# Changing a minibinder against aminoglycoside-2''-adenylyltransferase

The target was aminoglycoside-2''-adenylyltransferase.

Target sequence: MDELARRQLASIAEVLAVAGAGGIPVWLRGGWAMDFQLGTVTRPHLDVDWYCWRDDADRLADLLLARGWLPDPRMPVESQLDLFAADVEVSFAYLGRDAVGRPTVGAGSWVGTPLPAGMLDAPPGRIGPLTAPTISVAAQIEFKQMYPVWMPERPRRPKDADDLARLRAGPAQADPRRARP

Starting binder: MKFTKEEAEEIIEEIEEAFKKAYEKYHKETGEFSEKDLEKLLKRLEKYLRLFLKEGELSKEKVKKILKLFQ

In silico complex, binder last:
């Protein structure tokens, strides 16, 4: 495991401790959500991505800044909280609720847009000693499948095909690079 | 690790200016600039910088790292 991945995992442990102490629900998303559900670090990740409820966002930010985290001025959207944990980029996309309590995009121009069914109902993922809530594997697959539909002018990302294969294969077969006993 | 009151204010001003410049650069280029959001972010940043200066948790090396992050 490389040095950046260790610092990213340390940031994950810190979020879990801070959010847990504050009673703030959080869920991993993106590449680390995949790895936690698969039980291993499958590839390098550029950042650490989460969801949190919009109503919790200011309090979560205050708690993390009190720990020495810094706001990231370069992220262009009001729909997420973007922070540095030292040099690790960490984001929290905001969730809202519809009239029956289902999760939606929580801020920005897409506020109110439904998110995948059951996204927040998955069992937590685990890597080594860390246990973290994540979005469901089904939601992760849906997001990766829908990227070409949402962004038709962008080239298909090679990592998304690999990630889809990993997610469909499951934990025992997620990373052929894993050292053999 | 202690800064004088004058050094502390200079450090805060320098960090806030770097933050503001980075914010303006990225959000004006993308068309997502919000003066209200910038003011909220700066206010929050200043609160915790002052806390860390008061508690001796903000070294000269950490200041340099913060400024580099905001470039």
């Amino acid at each position: 495991m490389d040095e950046l991945a260790r610092r990213q995992l340390a940031s994950i442990a810190e979020v879990l401790a801070v959010a847990g102490a504050g009673g703030i629900p959080v869920w991993l998303r993106g590449g680390w959500a995949m790895d936690f559900q698969l039980g291993t670090v499958t590839r390098p990740h550029l950042d650490v991505d989460w969801y949190c409820w919009r109503d919790d966002a200011d309090r979560l930010a205050d708690l993390l800044l009190a720990r020495g985290w810094l706001p990231d001025p370069r992220m262009p959207v009001e729909s997420q909280l973007d922070l540095f944990a030292a040099d690790v980029e960490v984001s929290f996309a905001y969730l809202g609720r519809d009239a029956v309590g289902r999760p939606t995009v929580g801020a920005g121009s897409w506020v109110g847009t439904p998110l995948p069914a059951g996204m927040l109902d998955a069992p937590p993922g685990r890597i080594g000693p860390l246990t973290a809530p994540t979005i469901s594997v089904a939601a992760q697959i849906e997001f990766k499948q829908m990227y070409p539909v949402w962004m038709p002018e962008r080239p298909r990302r090679p990592k998304d095909a690999d990630d889809l294969a990993r997610l469909r294969a499951g934990p025992a077969q997620a990373d052929p690079r894993r050292a053999r006993p | 690790m202690k800064f004088t009151k004058e050094e502390a204010e200079e450090i805060i001003e320098e960090i806030e200016e770097a933050f503001k410049k980075a914010y303006e650069k990225y959000h004006k280029e993308t068309g997502e600039f919000s003066e209200k959001d910038l003011e909220k972010l700066l206010k929050r940043l200043e609160k915790y910088l002052r806390l860390f200066l008061k508690e001796g948790e903000l070294s000269k090396e950490k200041v340099k790292k913060i400024l580099k992050l905001f470039q």

Every structure and every effect on binding described here came from computation rather than experiment.

## 1. Y48F

Y48F made the binder a far poorer predicted partner than the template, the best design so far and at this point the starting sequence. On the binder's second helix, Y48 had hydrogen-bonded to the side chain and backbone of target D62 and rested against target L65 and A66. The candidate could not be placed reliably on the target. Phenylalanine keeps the ring but lacks the hydroxyl, which suggested that a polar tip mattered here.

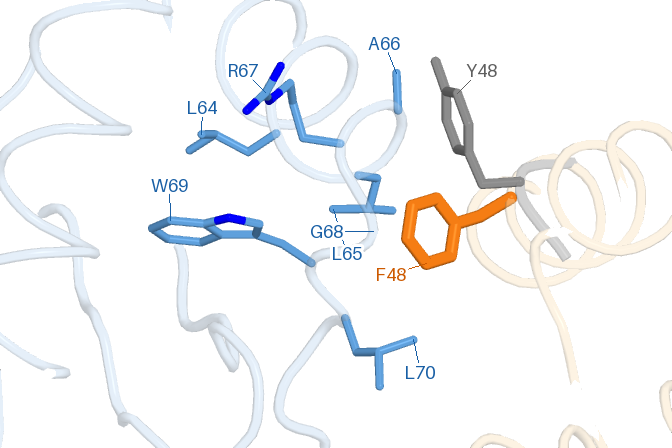
Y48F laid onto the template's pose near target L65, A66 and G68, with the old side chain gray, the new one orange and target residues blue. Dashes in these pictures mark polar contacts in a single prediction; the discussion ignores those that don't recur across predictions.

## 2. Y48N

Predicted affinity fell sharply with Y48N, and the binding arrangement was again uncertain. Asparagine can form hydrogen bonds, but it is much shorter than tyrosine and probably could not reach the target helix carrying D62, L65 and A66. The position seemed to need length as well as polarity.

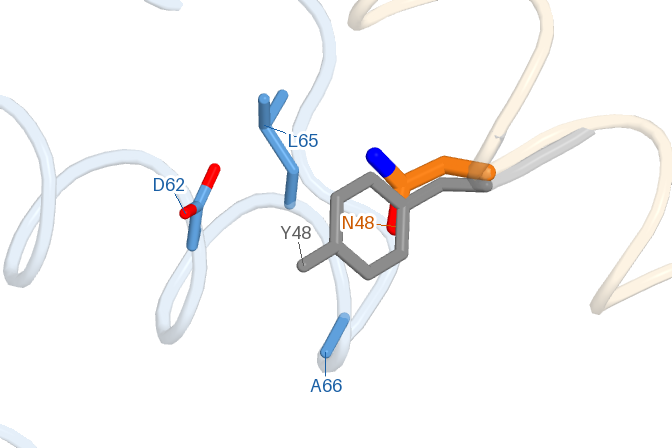
Y48N with target D62, L65 and A66.

## 3. H27N

Versus the template, H27N was predicted to bind far worse. H27, on the binder's first helix, had hydrogen-bonded to the backbone of target P73 and M75 and lain against M75 and P76. No dependable model of the complex emerged, so it was unclear whether the fault lay in losing histidine or in gaining asparagine.

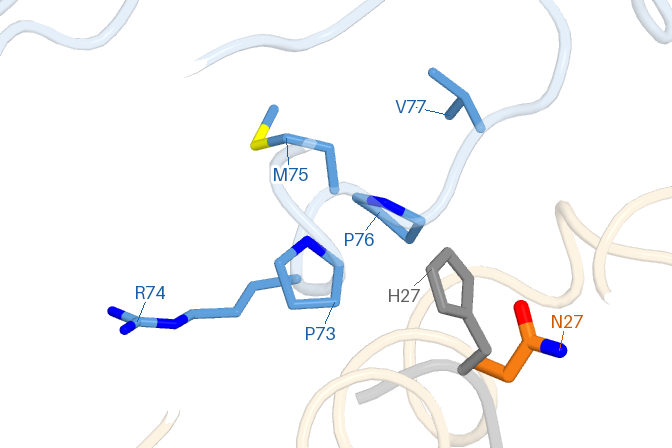
H27N laid onto the template's pose beside the target loop from P73 to V77.

## 4. D37S

With D37S, the binder's expected affinity rose, and this candidate became the template. D37, on the second helix, had made no lasting contact with the target, whereas serine settled against target V77. A small neutral side chain probably suited this spot better than a carboxylate, which is costly to shield from water and might have been repelled by nearby target E78.

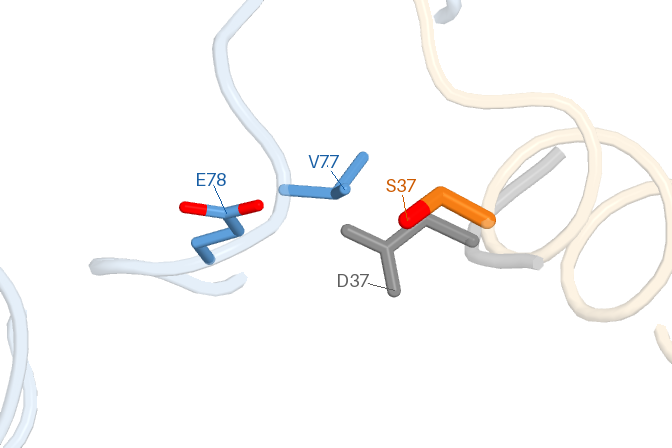
D37S with target V77 and E78.

## 5. R44P

The change R44P was computed to be strongly destabilizing for binding. R44, in the binder's second helix, had formed salt bridges with target D58 and D62 and leaned on target A61 and L65. The candidate had no trustworthy position on the target. Proline removes the charge and also disrupts a helix, and either effect could have caused the loss.

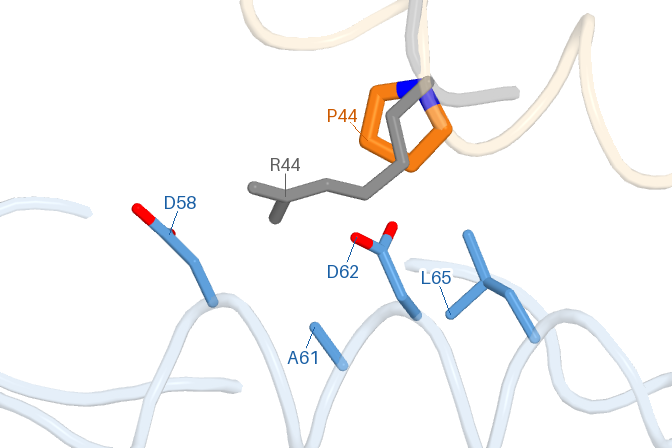
R44P laid onto the template's pose opposite target D58, A61, D62 and L65.

## 6. L41N

L41N gave a likely better binder and was carried forward. On the second helix, leucine had touched target V77, while asparagine met target P71 instead. Binder S34 gained a hydrogen bond to target E78 and binder S37 reached target P76, although binder H27 lost its bonds to the backbone of target P73 and M75. The benefit may have come from this resettling along the target loop more than from the amide itself.

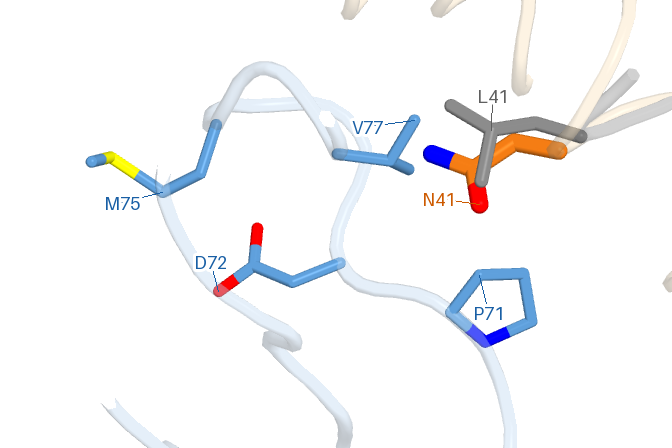
L41N with target P71, D72, M75 and V77.

## 7. F70Y

Modelled affinity improved with F70Y, which joined the template. On the binder's third helix, phenylalanine had rested on target P73. Tyrosine kept that contact, also touched target F84, and hydrogen-bonded to the backbone of target P71. The ring evidently still suited the nonpolar surface, while the hydroxyl probably added an anchor at a backbone carbonyl.

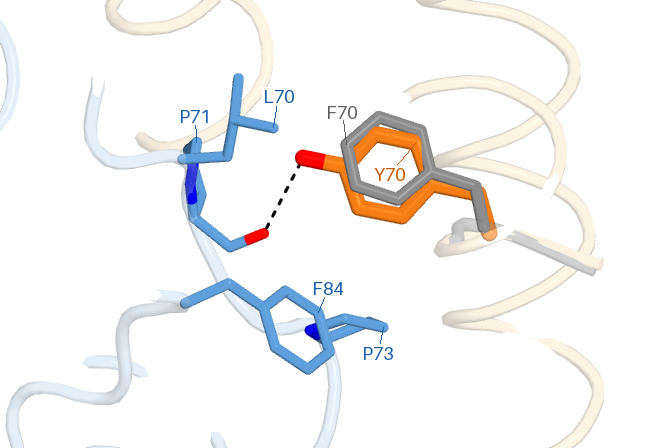
F70Y with target L70, P71, P73 and F84.

## 8. H27T

The H27T candidate was predicted to bind better than the template and replaced it. By then, binder H27 was hydrogen-bonded to the backbone of target P73 and R74 and lay against M75 and P76. Threonine only grazed target R74 and P76. Binder E32 gained contact with target P76, and binder K40 left target V77.

These contacts did not readily explain the gain. Histidine's bonds were apparently dispensable in this template, and since H27N had been tried on the starting design, the contrast could reflect either the side chain or its surroundings.

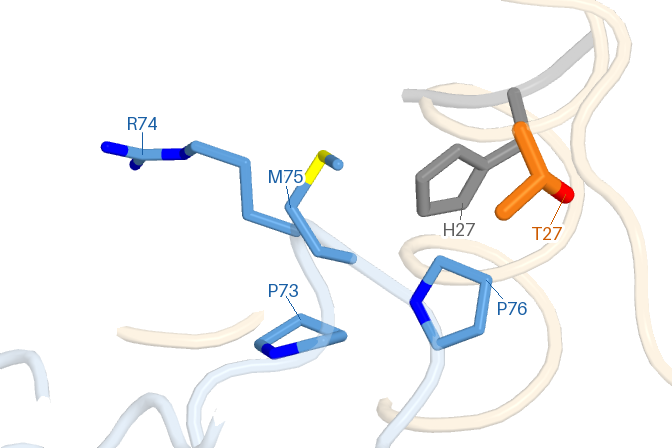
H27T with target P73, R74, M75 and P76.

## 9. Y48R

With Y48R, expected affinity held steady, and the template kept tyrosine. Arginine gave up the bonds to target D62 but hydrogen-bonded to the backbone of target L65 and A66 and touched G68. Binder F19 gained contact with target D72, while binder F52 lost target A66. Although the template had changed since Y48F and Y48N, the results together suggested that a long side chain ending in a hydrogen-bond donor mattered more than a ring.

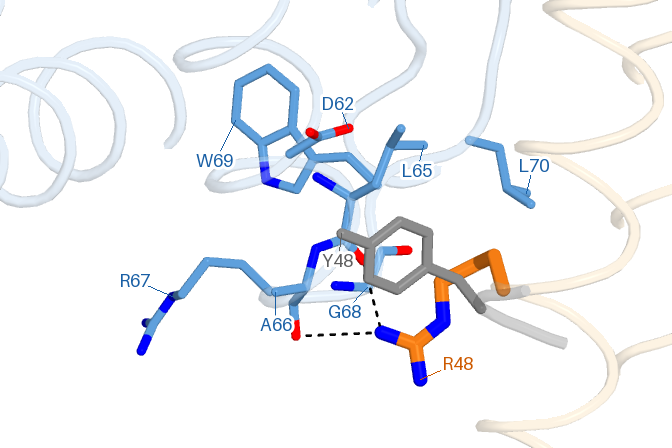
Y48R with target D62, L65, A66 and G68.

## 10. S37A

S37A was computed to be destabilizing for binding. In the template, binder S37 hydrogen-bonded to the backbone of target V77. Alanine touched target P76 and V77 but had no hydroxyl for that bond. Binder E32 and S34 also slipped off target P76, and binder Y26 off target P73, and new contacts elsewhere did not compensate. Serine's advantage over both aspartate and alanine pointed to a small, neutral hydrogen-bonding group.

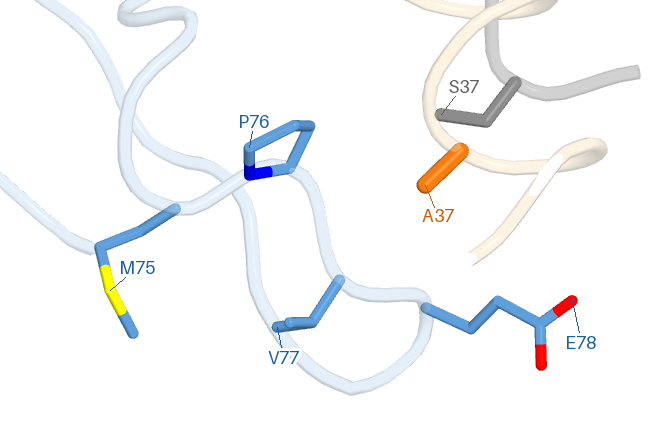
S37A with target P76, V77 and E78.

## 11. A22S

A22S left the binder a likely poorer partner than the template. Both residues touched target P73 from the first helix, but binder Y26 lost that proline, and binder E32 and S34 lost target P76, though binder K47 gained a salt bridge to target D62. A hydroxyl plausibly sat less comfortably than a methyl group against the nonpolar ring, and serine is also less favorable in a helix.

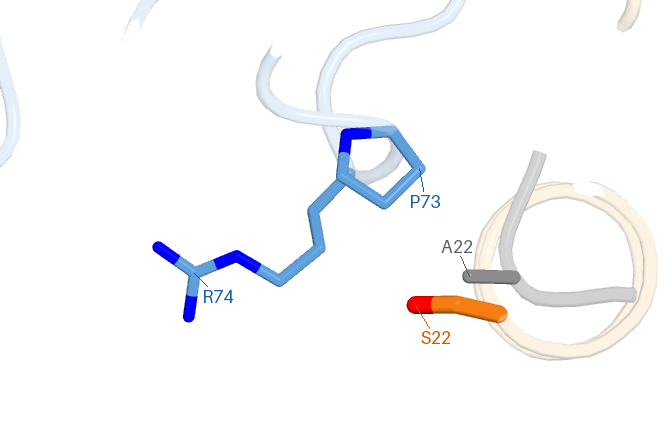
A22S with target P73 and R74.

## 12. Y26H

Predicted affinity was retained with Y26H, and the template stood. Histidine lay against target P73 and R74 from the binder's first helix, just as tyrosine had. A smaller flat ring apparently covered this patch well enough.

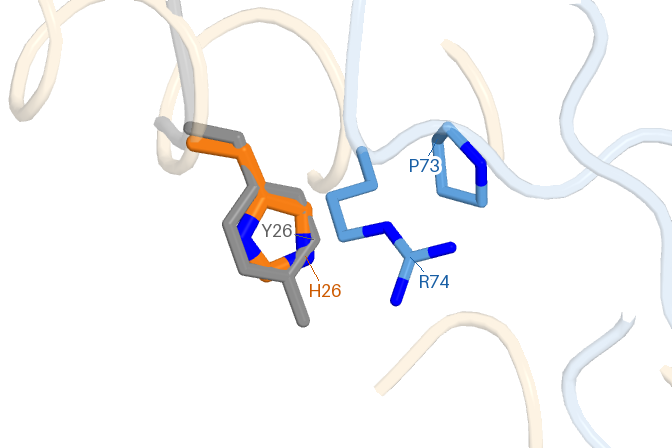
Y26H with target P73 and R74.

## 13. F52A

In the model, F52A bound about as well as the template, and it was not adopted. F52, on the binder's second helix, had covered target A66 and G68, whereas alanine made no persistent contact. Even a large hydrophobic side chain touching the target could thus contribute little, perhaps because these small residues offered only a shallow surface.

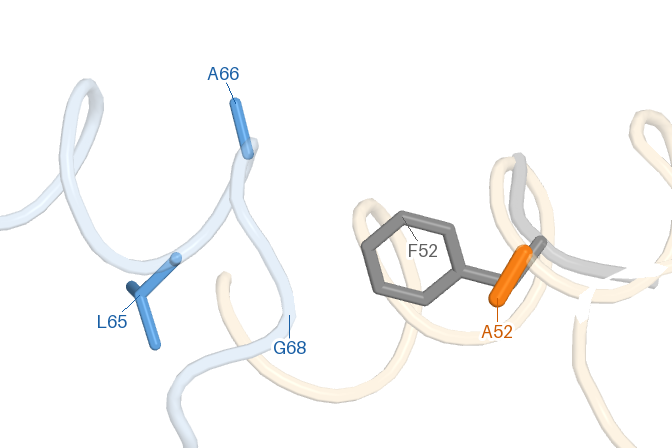
F52A with target L65, A66 and G68.

## 14. E32K

With E32K, affinity was expected to stay level, so glutamate remained. In the loop between the binder's first and second helices, glutamate had touched target P76, and lysine touched both M75 and P76. Tolerance of a charge reversal suggested that the contact relied on the carbon portion of the side chain.

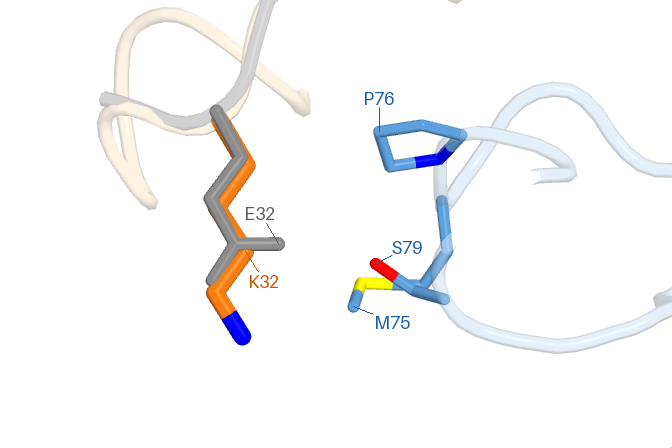
E32K with target M75, P76 and S79.

## 15. K62Y

K62Y was heavily destabilizing for predicted binding. Lysine, on the binder's third helix, had only brushed target G68, and tyrosine hydrogen-bonded to that residue's backbone. Binder K40 gained contact with target V77 and binder K47 paired with target D62, but binder S34 lost target P76 and binder L69 lost target D87. The bulky ring may have shifted the binder, though the contacts did not account for so large a drop.

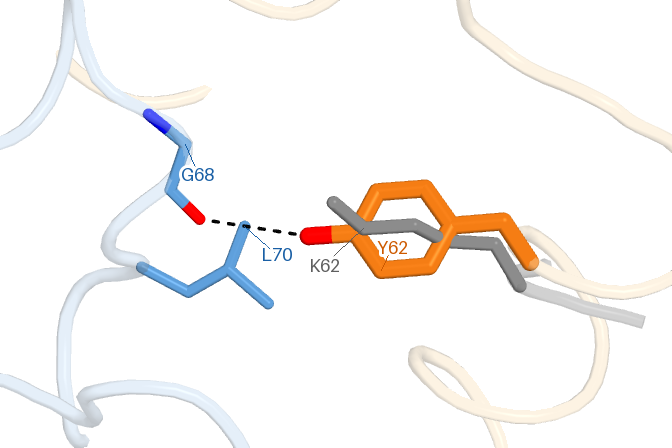
K62Y with target G68 and L70.

## 16. K36N

K36N yielded a likely weaker binder than the template. Both side chains made only glancing contact with target E78 from the second helix, and binder S34 lost its contact with target P76. Lysine may have supplied a loose attraction to the glutamate, or supported the helix better than asparagine did.

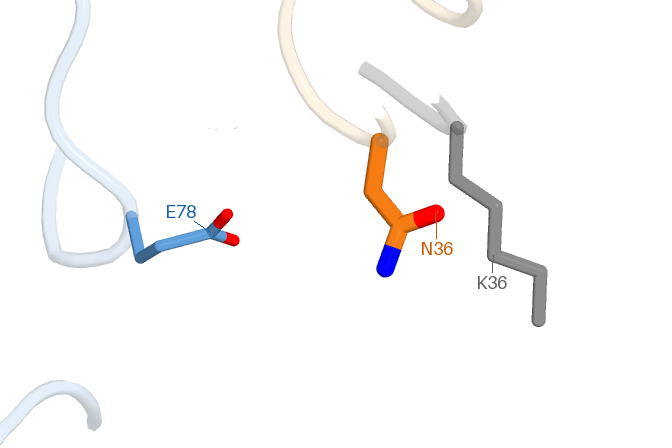
K36N with target E78.

## 17. Y23V

Computed affinity was essentially unchanged by Y23V, which was not carried forward. Valine touched target P73 from the binder's first helix, as tyrosine had. A modest nonpolar surface appeared sufficient, with no need for the ring or hydroxyl.

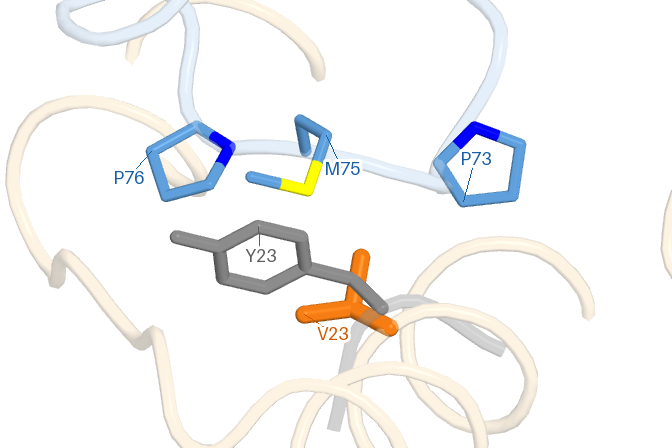
Y23V with target P73, M75 and P76.

## 18. L45V

L45V was predicted to bind about as well as the template, which kept leucine. Either side chain reached target P71 from the binder's second helix, so this hydrophobic contact seemed to tolerate a slightly smaller residue.

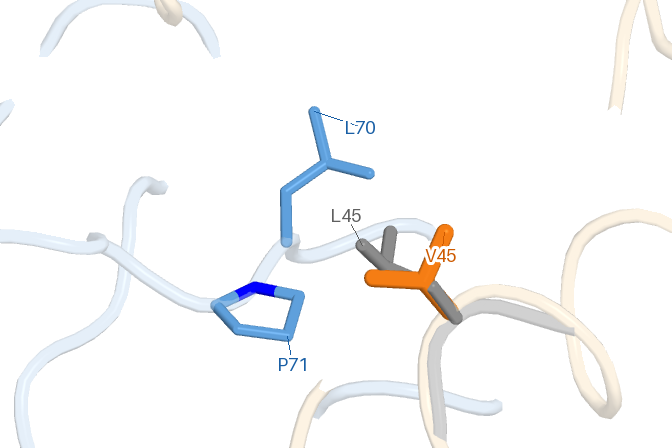
L45V with target L70 and P71.

## The best design

The best design was the eighth candidate, carrying H27T + D37S + L41N + F70Y. It was predicted to bind far better than the starting design, with a confidently modelled interface.

Final binder: MKFTKEEAEEIIEEIEEAFKKAYEKYTKETGEFSEKSLEKNLKRLEKYLRLFLKEGELSKEKVKKILKLYQ

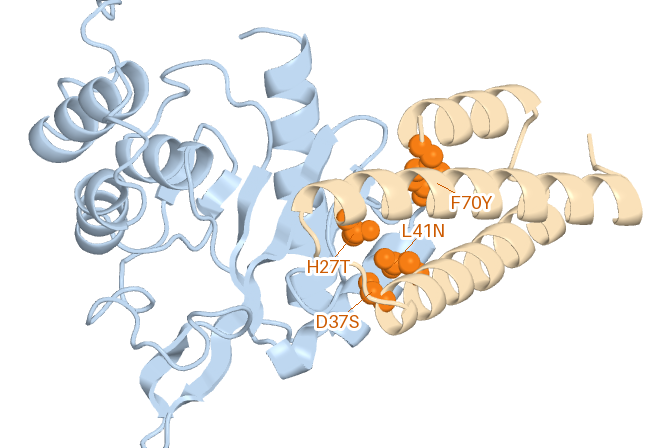
The final complex, with the target pale blue, the binder pale orange and the side chains that differ from the start as orange spheres.

## What the predictions favored

Against the target helix bearing D58, D62, L65 and A66, the predictions favored a long hydrogen-bond donor at binder position 48, either tyrosine or arginine. Binder K40 and R44 supplied positive charge opposite target D58, although their charges were never tested in isolation.

Around target P71 and P73, they favored mostly nonpolar contact from binder F19, A22, Y23, Y26 and L45, with room for smaller side chains at 23, 26 and 45. Binder I66 and L69 extended this surface over target L70 and F84. Tyrosine at binder position 70 combined ring contact with a bond to the target backbone.

Along the rest of that target loop, compact neutral polar residues did well: threonine at binder position 27, asparagine at 41, and serine at 37, where it bonded to the backbone of target V77. Binder position 32 accepted either charge, and the ring at 52 was dispensable.

The predictions argued against phenylalanine or asparagine at binder position 48, proline at 44, serine at 22, aspartate or alanine at 37, and asparagine at 27 in the starting design. They also preferred lysine to asparagine at 36 and to tyrosine at 62, even though those lysines scarcely met the target. Several weaker candidates shared the loss of contact between binder S34 and target P76, suggesting that a snug fit along this loop was worth preserving.